# Mutating a helical minibinder against a GntR regulator

The binder covered a surface formed by the helices, strands and loops of the regulatory protein GntR HTH from Actinomycetes. This surface combined hydrophobic side chains, mainly leucine and methionine, with a histidine, several arginines and exposed stretches of backbone.

Target sequence: MLLRIDPTSPTPLFDQLAQAIRGGLAAGEIAPGDRLPAARELAASLGINMHTVLRSYAALRDDGVIHLRRGRGAVVVDAPPGRLEIREAAAQLLAAGRRNGLSLNQIHEALDEGANS

Starting minibinder, 90 residues: SKLELEIAKAEALIDLTSEYEILGLEMLDSLEALKADEKEVSEVFENVLEKEIKKMMKEIKKAKSVDEIIEIVAKYKKKIKKKLAELEAQ

In silico complex, binder last:
Amino acid sequence: MLLRIDPTSPTPLFDQLAQAIRGGLAAGEIAPGDRLPAARELAASLGINMHTVLRSYAALRDDGVIHLRRGRGAVVVDAPPGRLEIREAAAQLLAAGRRNGLSLNQIHEALDEGANS
Amino acid sequence: SKLELEIAKAEALIDLTSEYEILGLEMLDSLEALKADEKEVSEVFENVLEKEIKKMMKEIKKAKSVDEIIEIVAKYKKKIKKKLAELEAQ
Repeated sequence: MLLRIDPTSPTPLFDQLAQAIRGGLAAGEIAPGDRLPAARELAASLGINMHTVLRSYAALRDDGVIHLRRGRGAVVVDAPPGRLEIREAAAQLLAAGRRNGLSLNQIHEALDEGANS
Repeated sequence: SKLELEIAKAEALIDLTSEYEILGLEMLDSLEALKADEKEVSEVFENVLEKEIKKMMKEIKKAKSVDEIIEIVAKYKKKIKKKLAELEAQ
């Protein structure tokens, strides 16, 4: 797997890196249960700030793609690939609901409405 | 033996680096909650987190025994635990 970023892109570097990691997972280059590189090492390899890599890892953690484990670091959630995709979509739906002031019940109702179309 | 020492150094670096990643993420969460801009985030990471990581790595590289490595690991885990407690108290 090669992680590529474009400093001239309007997309923030942390978002580019998170997207690259998701792409590697979707392509099977990164597997569930895999350990991601230490943030300092990846930052050095890509020529970017360590906090930029940590921000990418935080986004992946918040979306349920990785866990952060003492002694092991950033580890891809050990679940079937389809489960990771669904967890990611669910996290995004919950975030959108919070931004719009929706209760959990209202979010559940929206999901039911979409399923009945 | 020299091999045992090099293995201990490698294991200590992996262990402490994972602890510093957790601390770094908690620092990032705290700075975002305070609405720190990118310059403030960079300065805090350079002056606090990255300097400590470099110092820790230098101490491990210079260690002459496994016992010394054990002491260094204990020292830095204590520092990290203290900083995490300070962030959580905010």

The binder's first helix ran from the target loop holding Arg70 and Gly71, past Ala39 and across Leu54 to Arg55. Its second helix covered target His51, Met50 and Arg40. Each design was made from the best one so far, called the template. All structures and binding effects here were computed rather than measured, and they may be mistaken.

## The first helix over target Leu54

Gly24Leu with Glu50Asn gave a much poorer predicted binder. Binder Gly24 had only grazed target Leu54, while Glu50, on the second helix, had rested against target Met50. The mutant could not be placed reliably on the target. Leucine may have been too bulky for a position that previously had no side chain, but the two mutations could not be judged separately.

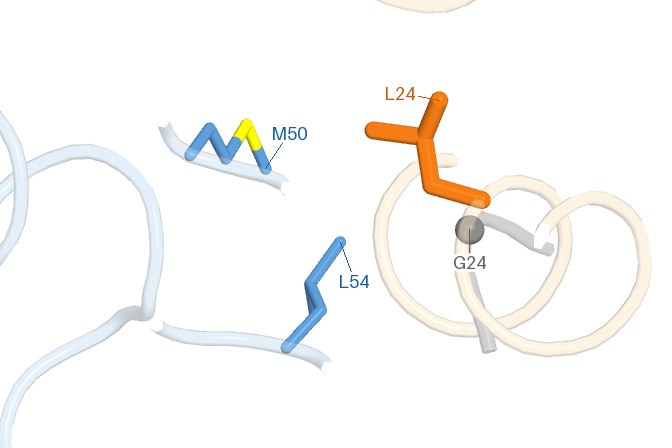
Gly24Leu near target Met50 and Leu54, with the old side chain in gray, the new one in orange and target residues in blue. Only one of the repeated predictions is pictured each time, with dashes for its possible hydrogen bonds; the text counts only contacts that most of the models share.

Gly24Trp, made alone, was predicted to diminish binding greatly. Again no dependable complex emerged. Both designs with a large residue here were consistent with glycine leaving room for the helix to approach target Leu54.

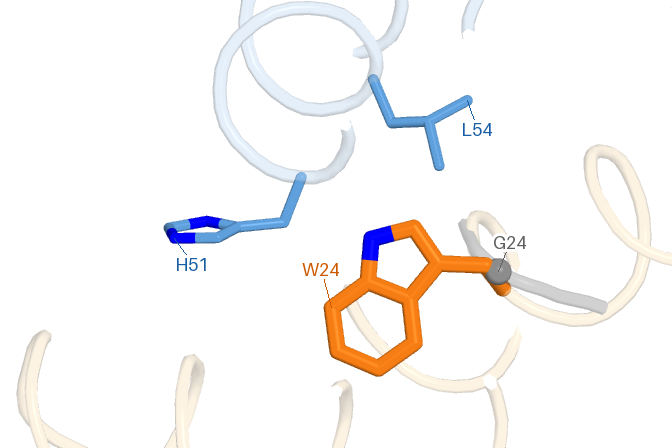
Gly24Trp with target His51 and Leu54.

The predicted effect of Leu25Trp was strongly negative. Binder Leu25 had nestled among target Leu54, Ala58 and Leu68, whereas the tryptophan design had no trustworthy binding pose. Although also hydrophobic, the rigid indole was probably too large for that space.

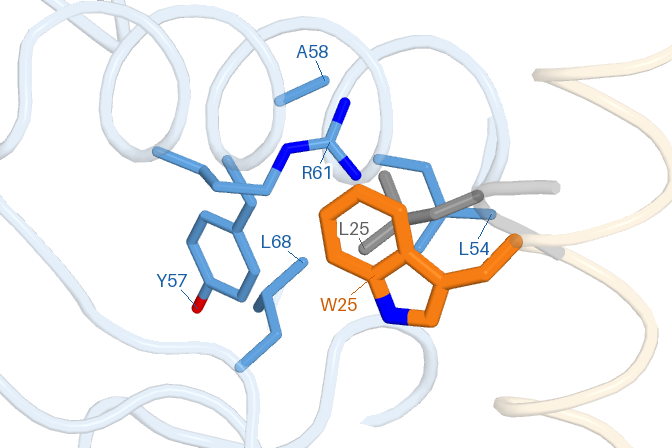
Leu25Trp among target Leu54, Tyr57, Ala58, Arg61 and Leu68.

## Around target Arg55 and His51

Glu32Arg and Met57Leu together were predicted to diminish binding. Binder Glu32 had formed a salt bridge with target Arg55, and arginine put a positive charge beside it instead. Binder position 57 stayed at the fringe of target Arg40, and the hydrogen bond from binder Ser42 to target His51 disappeared. Charge repulsion was a plausible cause, though it was not tested alone.

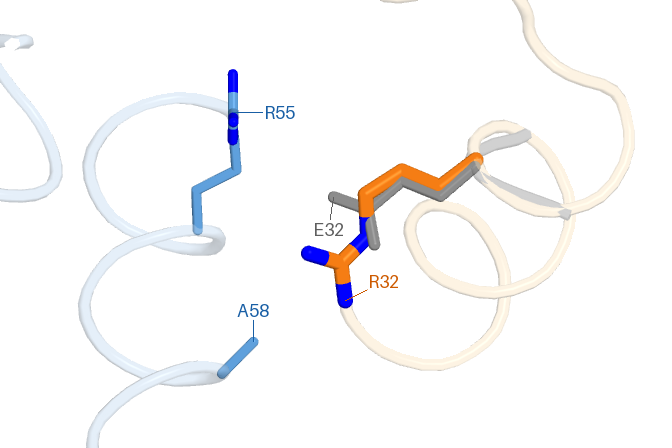
Glu32Arg beside target Arg55 and Ala58.

Phe45Tyr made a poorer predicted binder. Either ring lay against target His51 and Leu54, but with tyrosine, binder Leu28 lost contact with target Leu54 and binder Ser42 lost its hydrogen bond to target His51. Accommodating the added hydroxyl may have disturbed these neighbors.

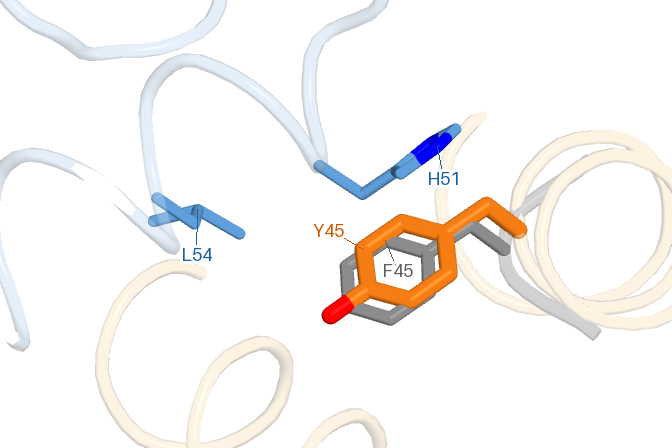
Phe45Tyr against target His51 and Leu54.

## The target loops at Gly71 and Asn49

For Ser18Asp, the predicted effect was negative. Binder Ser18 had fitted against target Gly71 and hydrogen-bonded to its backbone. Aspartate only skimmed target Gly71, Arg72 and Gly73, and a new hydrogen bond from binder Glu21 to the backbone of target Arg40 did not compensate. Serine's small hydroxyl, which can donate a hydrogen bond, probably suited this loop better than a carboxylate.

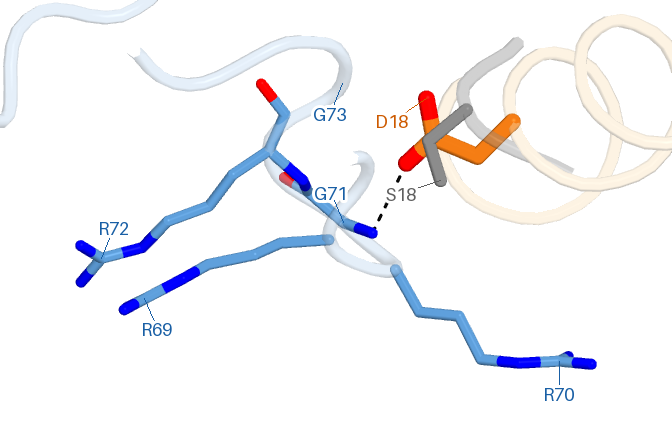
Ser18Asp beside the target segment from Arg69 to Gly73.

Ser18Ala combined with Ser42Asn was a poorer predicted binder. Alanine stayed against target Gly71 but gave up the backbone hydrogen bond. Binder Asn42 preserved the hydrogen bond to target His51 and added close contact with it. The missing hydroxyl at position 18 seemed the likelier liability, although the pairing left that open.

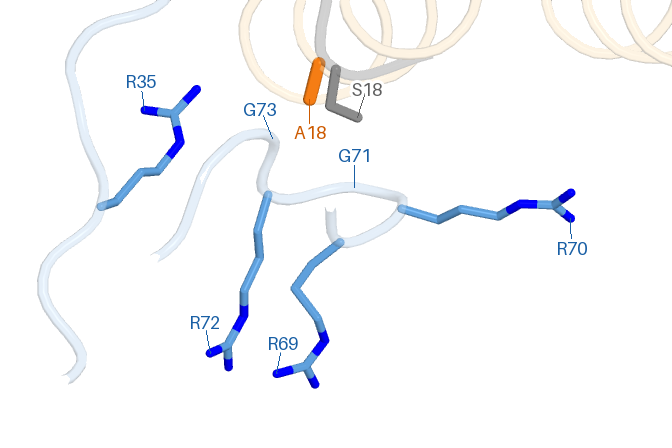
Ser18Ala with target Arg35 and the Arg69 to Gly73 segment.

Ser42Asn combined with Leu84Glu was predicted to boost binding. Where binder Ser42 had hydrogen-bonded only to target His51, the longer amide reached target Asn49 as well. On the third helix, Leu84 had scarcely met target Arg70, but glutamate formed a salt bridge with it, as did binder Glu26. Binder Ser18 also gained contact with target Arg70, and binder Leu28 exchanged target Leu54 for His51. Binder Leu25 lost target Ala58, and binder Asp29 lost its salt bridge to target Arg61. Both mutations supplied suitable polar partners, so neither could take sole credit. This design replaced the starting sequence as the template.

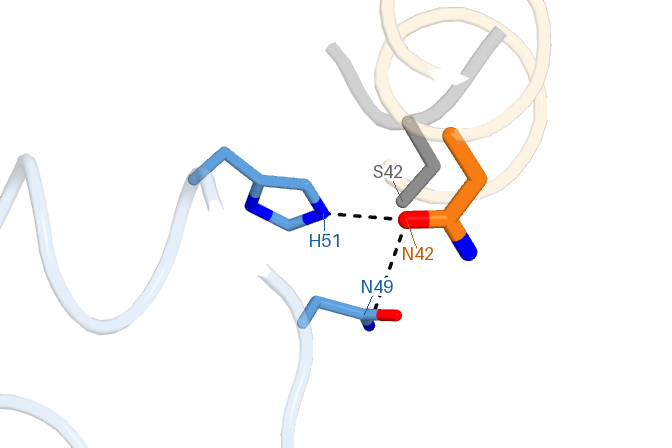
Ser42Asn with target Asn49 and His51.

Ile14Gln with Ser18Tyr had a negative predicted effect against the new template. Binder position 14 remained marginal, keeping a faint contact with target Arg35 and losing one with Gly71. Tyrosine spread across target Arg35, Ala38, Gly71, Arg72 and Gly73, but lacked serine's backbone hydrogen bond and its contact with target Arg70. Covering more of the loop was evidently not enough in this pair.

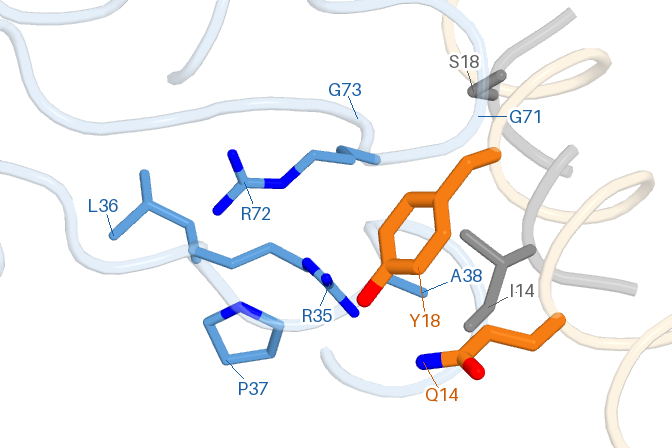
Ser18Tyr and Ile14Gln near target Arg35 to Ala38 and Gly71 to Gly73.

## The rim and the hydrophobic center

Lys83His was predicted to diminish binding. Neither residue made a consistent contact with the target, despite lying next to binder Glu84. The contacts did not explain this result.

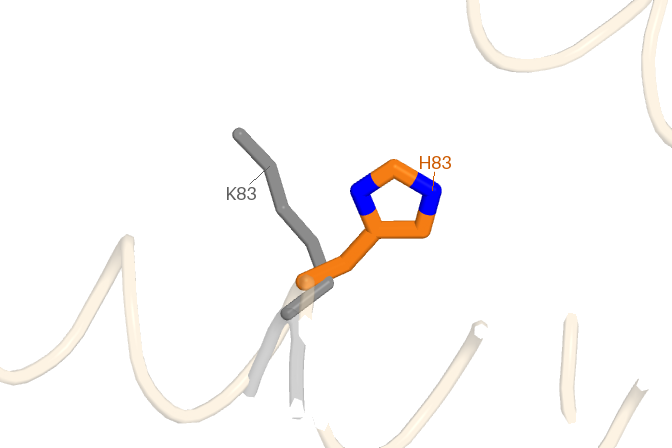
Lys83His on the binder, with no target residue near enough to be drawn.

Phe45Ala produced a far poorer predicted binder. The phenyl ring had spanned target His51 and Leu54, whereas the methyl group reached only His51. Binder Glu21 also lost target Leu54, and binder Leu28 lost target His51, although binder Leu25 picked up target Tyr57 and Ala58. Removing the ring probably left a gap in the middle of the interface.

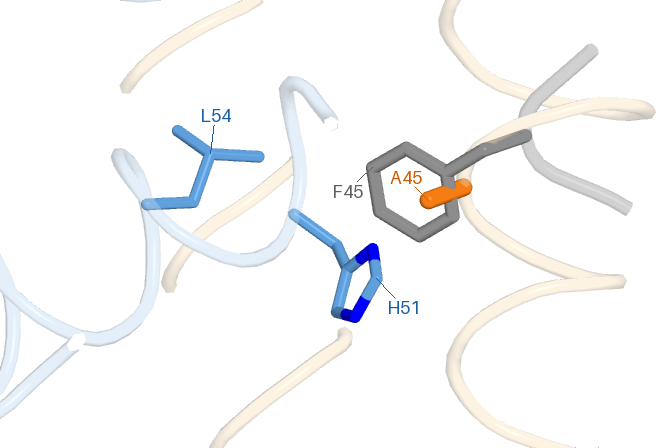
Phe45Ala opposite target His51 and Leu54.

Leu28Ile had a large negative predicted effect. Leucine had touched both target His51 and Arg55, and isoleucine kept only Arg55. The salt bridge between binder Glu26 and target Arg70 vanished, while others appeared from binder Asp29 to target Arg61 and from binder Glu50 to target Arg40. Since the two side chains are isomers, the result suggested a need for leucine's shape, which branches farther from the backbone and also sits more comfortably in a helix.

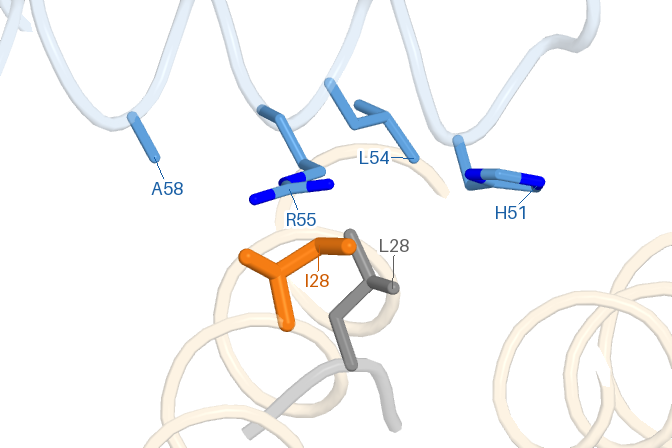
Leu28Ile with target His51, Leu54, Arg55 and Ala58.

## Near target Arg35 and Arg70

Ser18Lys and Leu25Val together were predicted to diminish binding sharply. Lysine still touched target Gly71, but lost the backbone hydrogen bond and brought positive charge near target Arg35. Valine retained target Leu54 and added Leu68. Farther away, the salt bridge from binder Glu32 to target Arg55 and the hydrogen bond from binder Asn42 to target Asn49 were lost. Lysine looked ill suited to this basic patch, but valine could also have contributed.

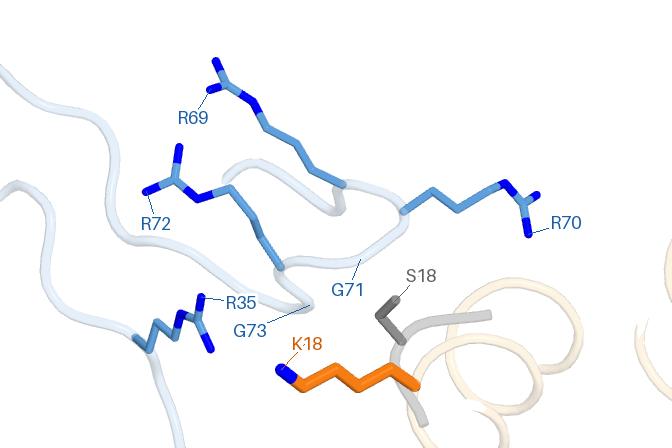
Ser18Lys near target Arg35 and the Arg69 to Gly73 segment.

The design carrying Ser18Gln and Glu38Arg was a much poorer predicted binder. It had no reliable pose from which to read new contacts. In the template, binder Ser18 had bonded to the backbone of target Gly71, and binder Glu38 had only brushed target Asn49, though it had paired with target Arg55 in the starting design. Extra bulk at the loop, the reversed charge or both might have been responsible.

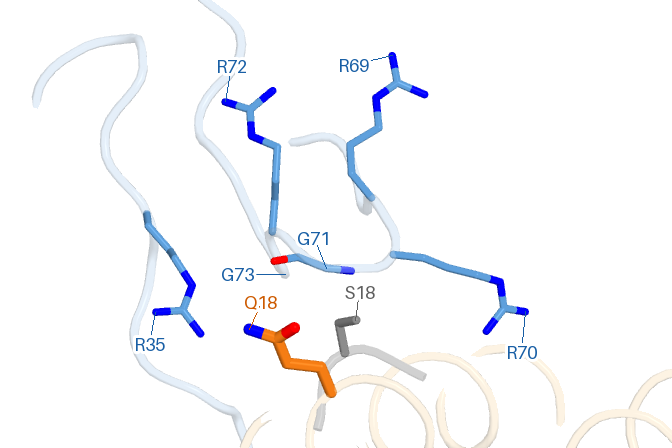
Ser18Gln with target Arg35 and Arg69 through Gly73.

The predicted effect of Glu84Asn was negative. The shorter, neutral side chain lost the salt bridge to target Arg70 and found no lasting replacement. This single mutation supported a role for the charge of binder Glu84, while leaving the separate value of binder Asn42 unknown.

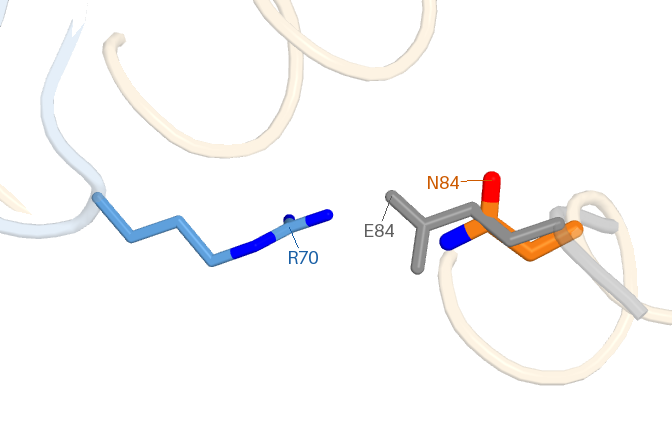
Glu84Asn with target Arg70.

## From target Leu54 to Leu68 and Ala39

Phe45Ile yielded a poorer predicted binder. Isoleucine kept contact with target His51 and Leu54 and added Met50. Binder Glu21 and Leu25 both gained target Tyr57, but Glu21 no longer fitted closely against target Ala39 and Leu54, and binder Ser18 lost target Arg70. The penalty was smaller than for alanine, suggesting that hydrophobic bulk did part of the job, with a plain aromatic ring fitting best.

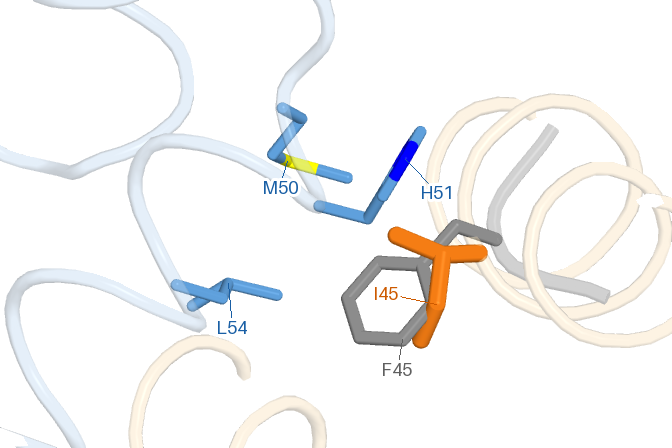
Phe45Ile with target Met50, His51 and Leu54, the old binder laid onto the new pose.

Leu25Asp with Lys54Gln was predicted to diminish binding severely. Aspartate formed a salt bridge with target Arg61 and touched target Leu68, but surrendered leucine's contact with target Leu54. Glutamine removed the positive charge that binder Lys54 had held near target Arg40. Both changes looked electrostatically sensible, so the likely cost was stripping water from a carboxylate in a hydrophobic site, though neither was tested alone.

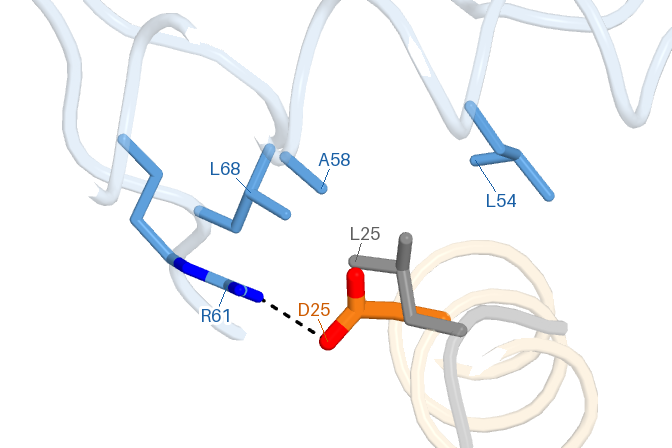
Leu25Asp among target Leu54, Ala58, Arg61 and Leu68.

With Ile22Glu, the predicted effect was strongly negative. Isoleucine had leaned on target Leu68 and Arg70. Glutamate kept only Arg70 and formed no salt bridge with it, and extra contacts from binder Glu21 and Leu28 did not make up the difference. The position appeared to need nonpolar surface even with an arginine next to it.

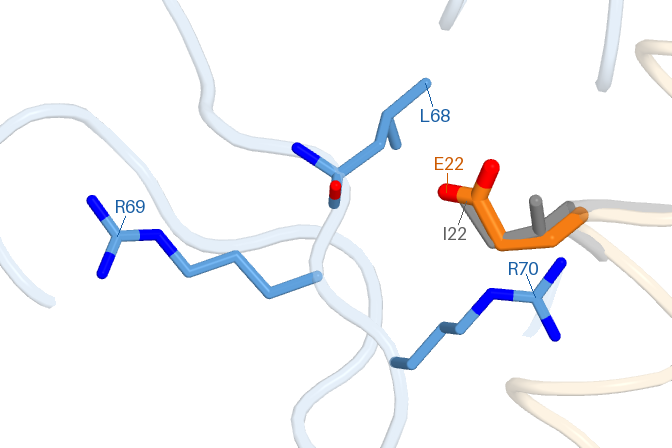
Ile22Glu beside target Leu68, Arg69 and Arg70.

Glu21Asp gave a better predicted binder. Aspartate retained the hydrogen bond to the backbone of target Ala39 and the contacts with target Ala39 and Leu54, while adding Ala38. Binder Ile14 now settled against target Arg35, and binder Phe45 reached target Met50. Making the same bond with a side chain one methylene shorter may have let the proteins sit closer together. The mutation was kept.

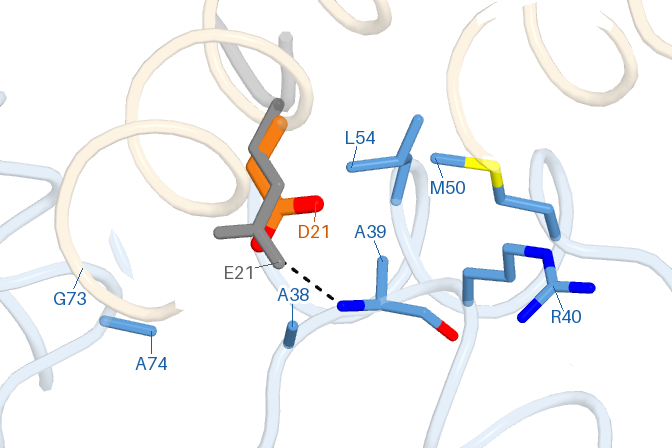
Glu21Asp with target Ala38, Ala39, Arg40, Met50, Leu54, Gly73 and Ala74.

## The whole interface

The best design overall carried Glu21Asp, Ser42Asn and Leu84Glu. It was a far better predicted binder than the starting design, and its interface was modelled with confidence.

Final sequence: SKLELEIAKAEALIDLTSEYDILGLEMLDSLEALKADEKEVNEVFENVLEKEIKKMMKEIKKAKSVDEIIEIVAKYKKKIKKKEAELEAQ

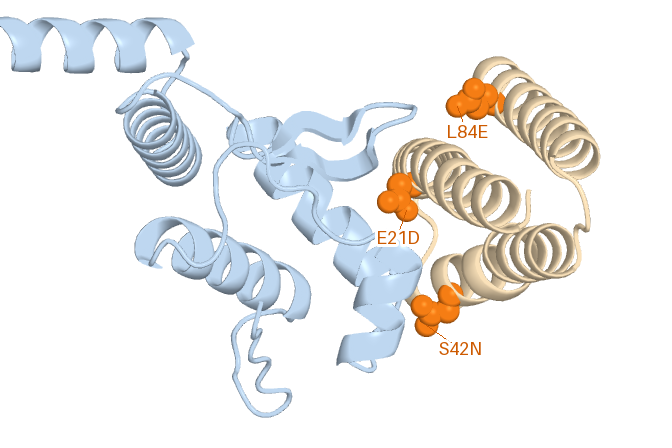
The final complex, with the target in pale blue, the binder in pale orange and the side chains of Glu21Asp, Ser42Asn and Leu84Glu as orange spheres.

The predictions favored a closely fitted hydrophobic center: binder Phe45 over target Met50, His51 and Leu54, binder Leu25 on target Leu54, binder Leu28 against target His51 and Arg55, and binder Ile22 along target Arg70. Glycine was preferred to bulky residues at binder position 24. Binder Val41, Leu49 and Ile53 extended this surface but were never varied.

Around that center, they favored short polar side chains, with binder Ser18 and Asp21 bonding to the backbone of target Gly71 and Ala39, respectively. Binder Asn42 bonded to target His51, though its benefit was never isolated. Acidic residues suited the edges, where binder Glu19, Glu26 and Glu84 met target Arg70 and binder Glu38 met target Arg55.

Designs fared worse in the predictions when they enlarged, shrank, reshaped or charged the central side chains, replaced binder Ser18, or added positive charge near the target's arginines, although some of that evidence came from paired mutations. New salt bridges did not rescue designs that disturbed the hydrophobic fit, so the modelled preference was to preserve that fit and place acidic partners around it.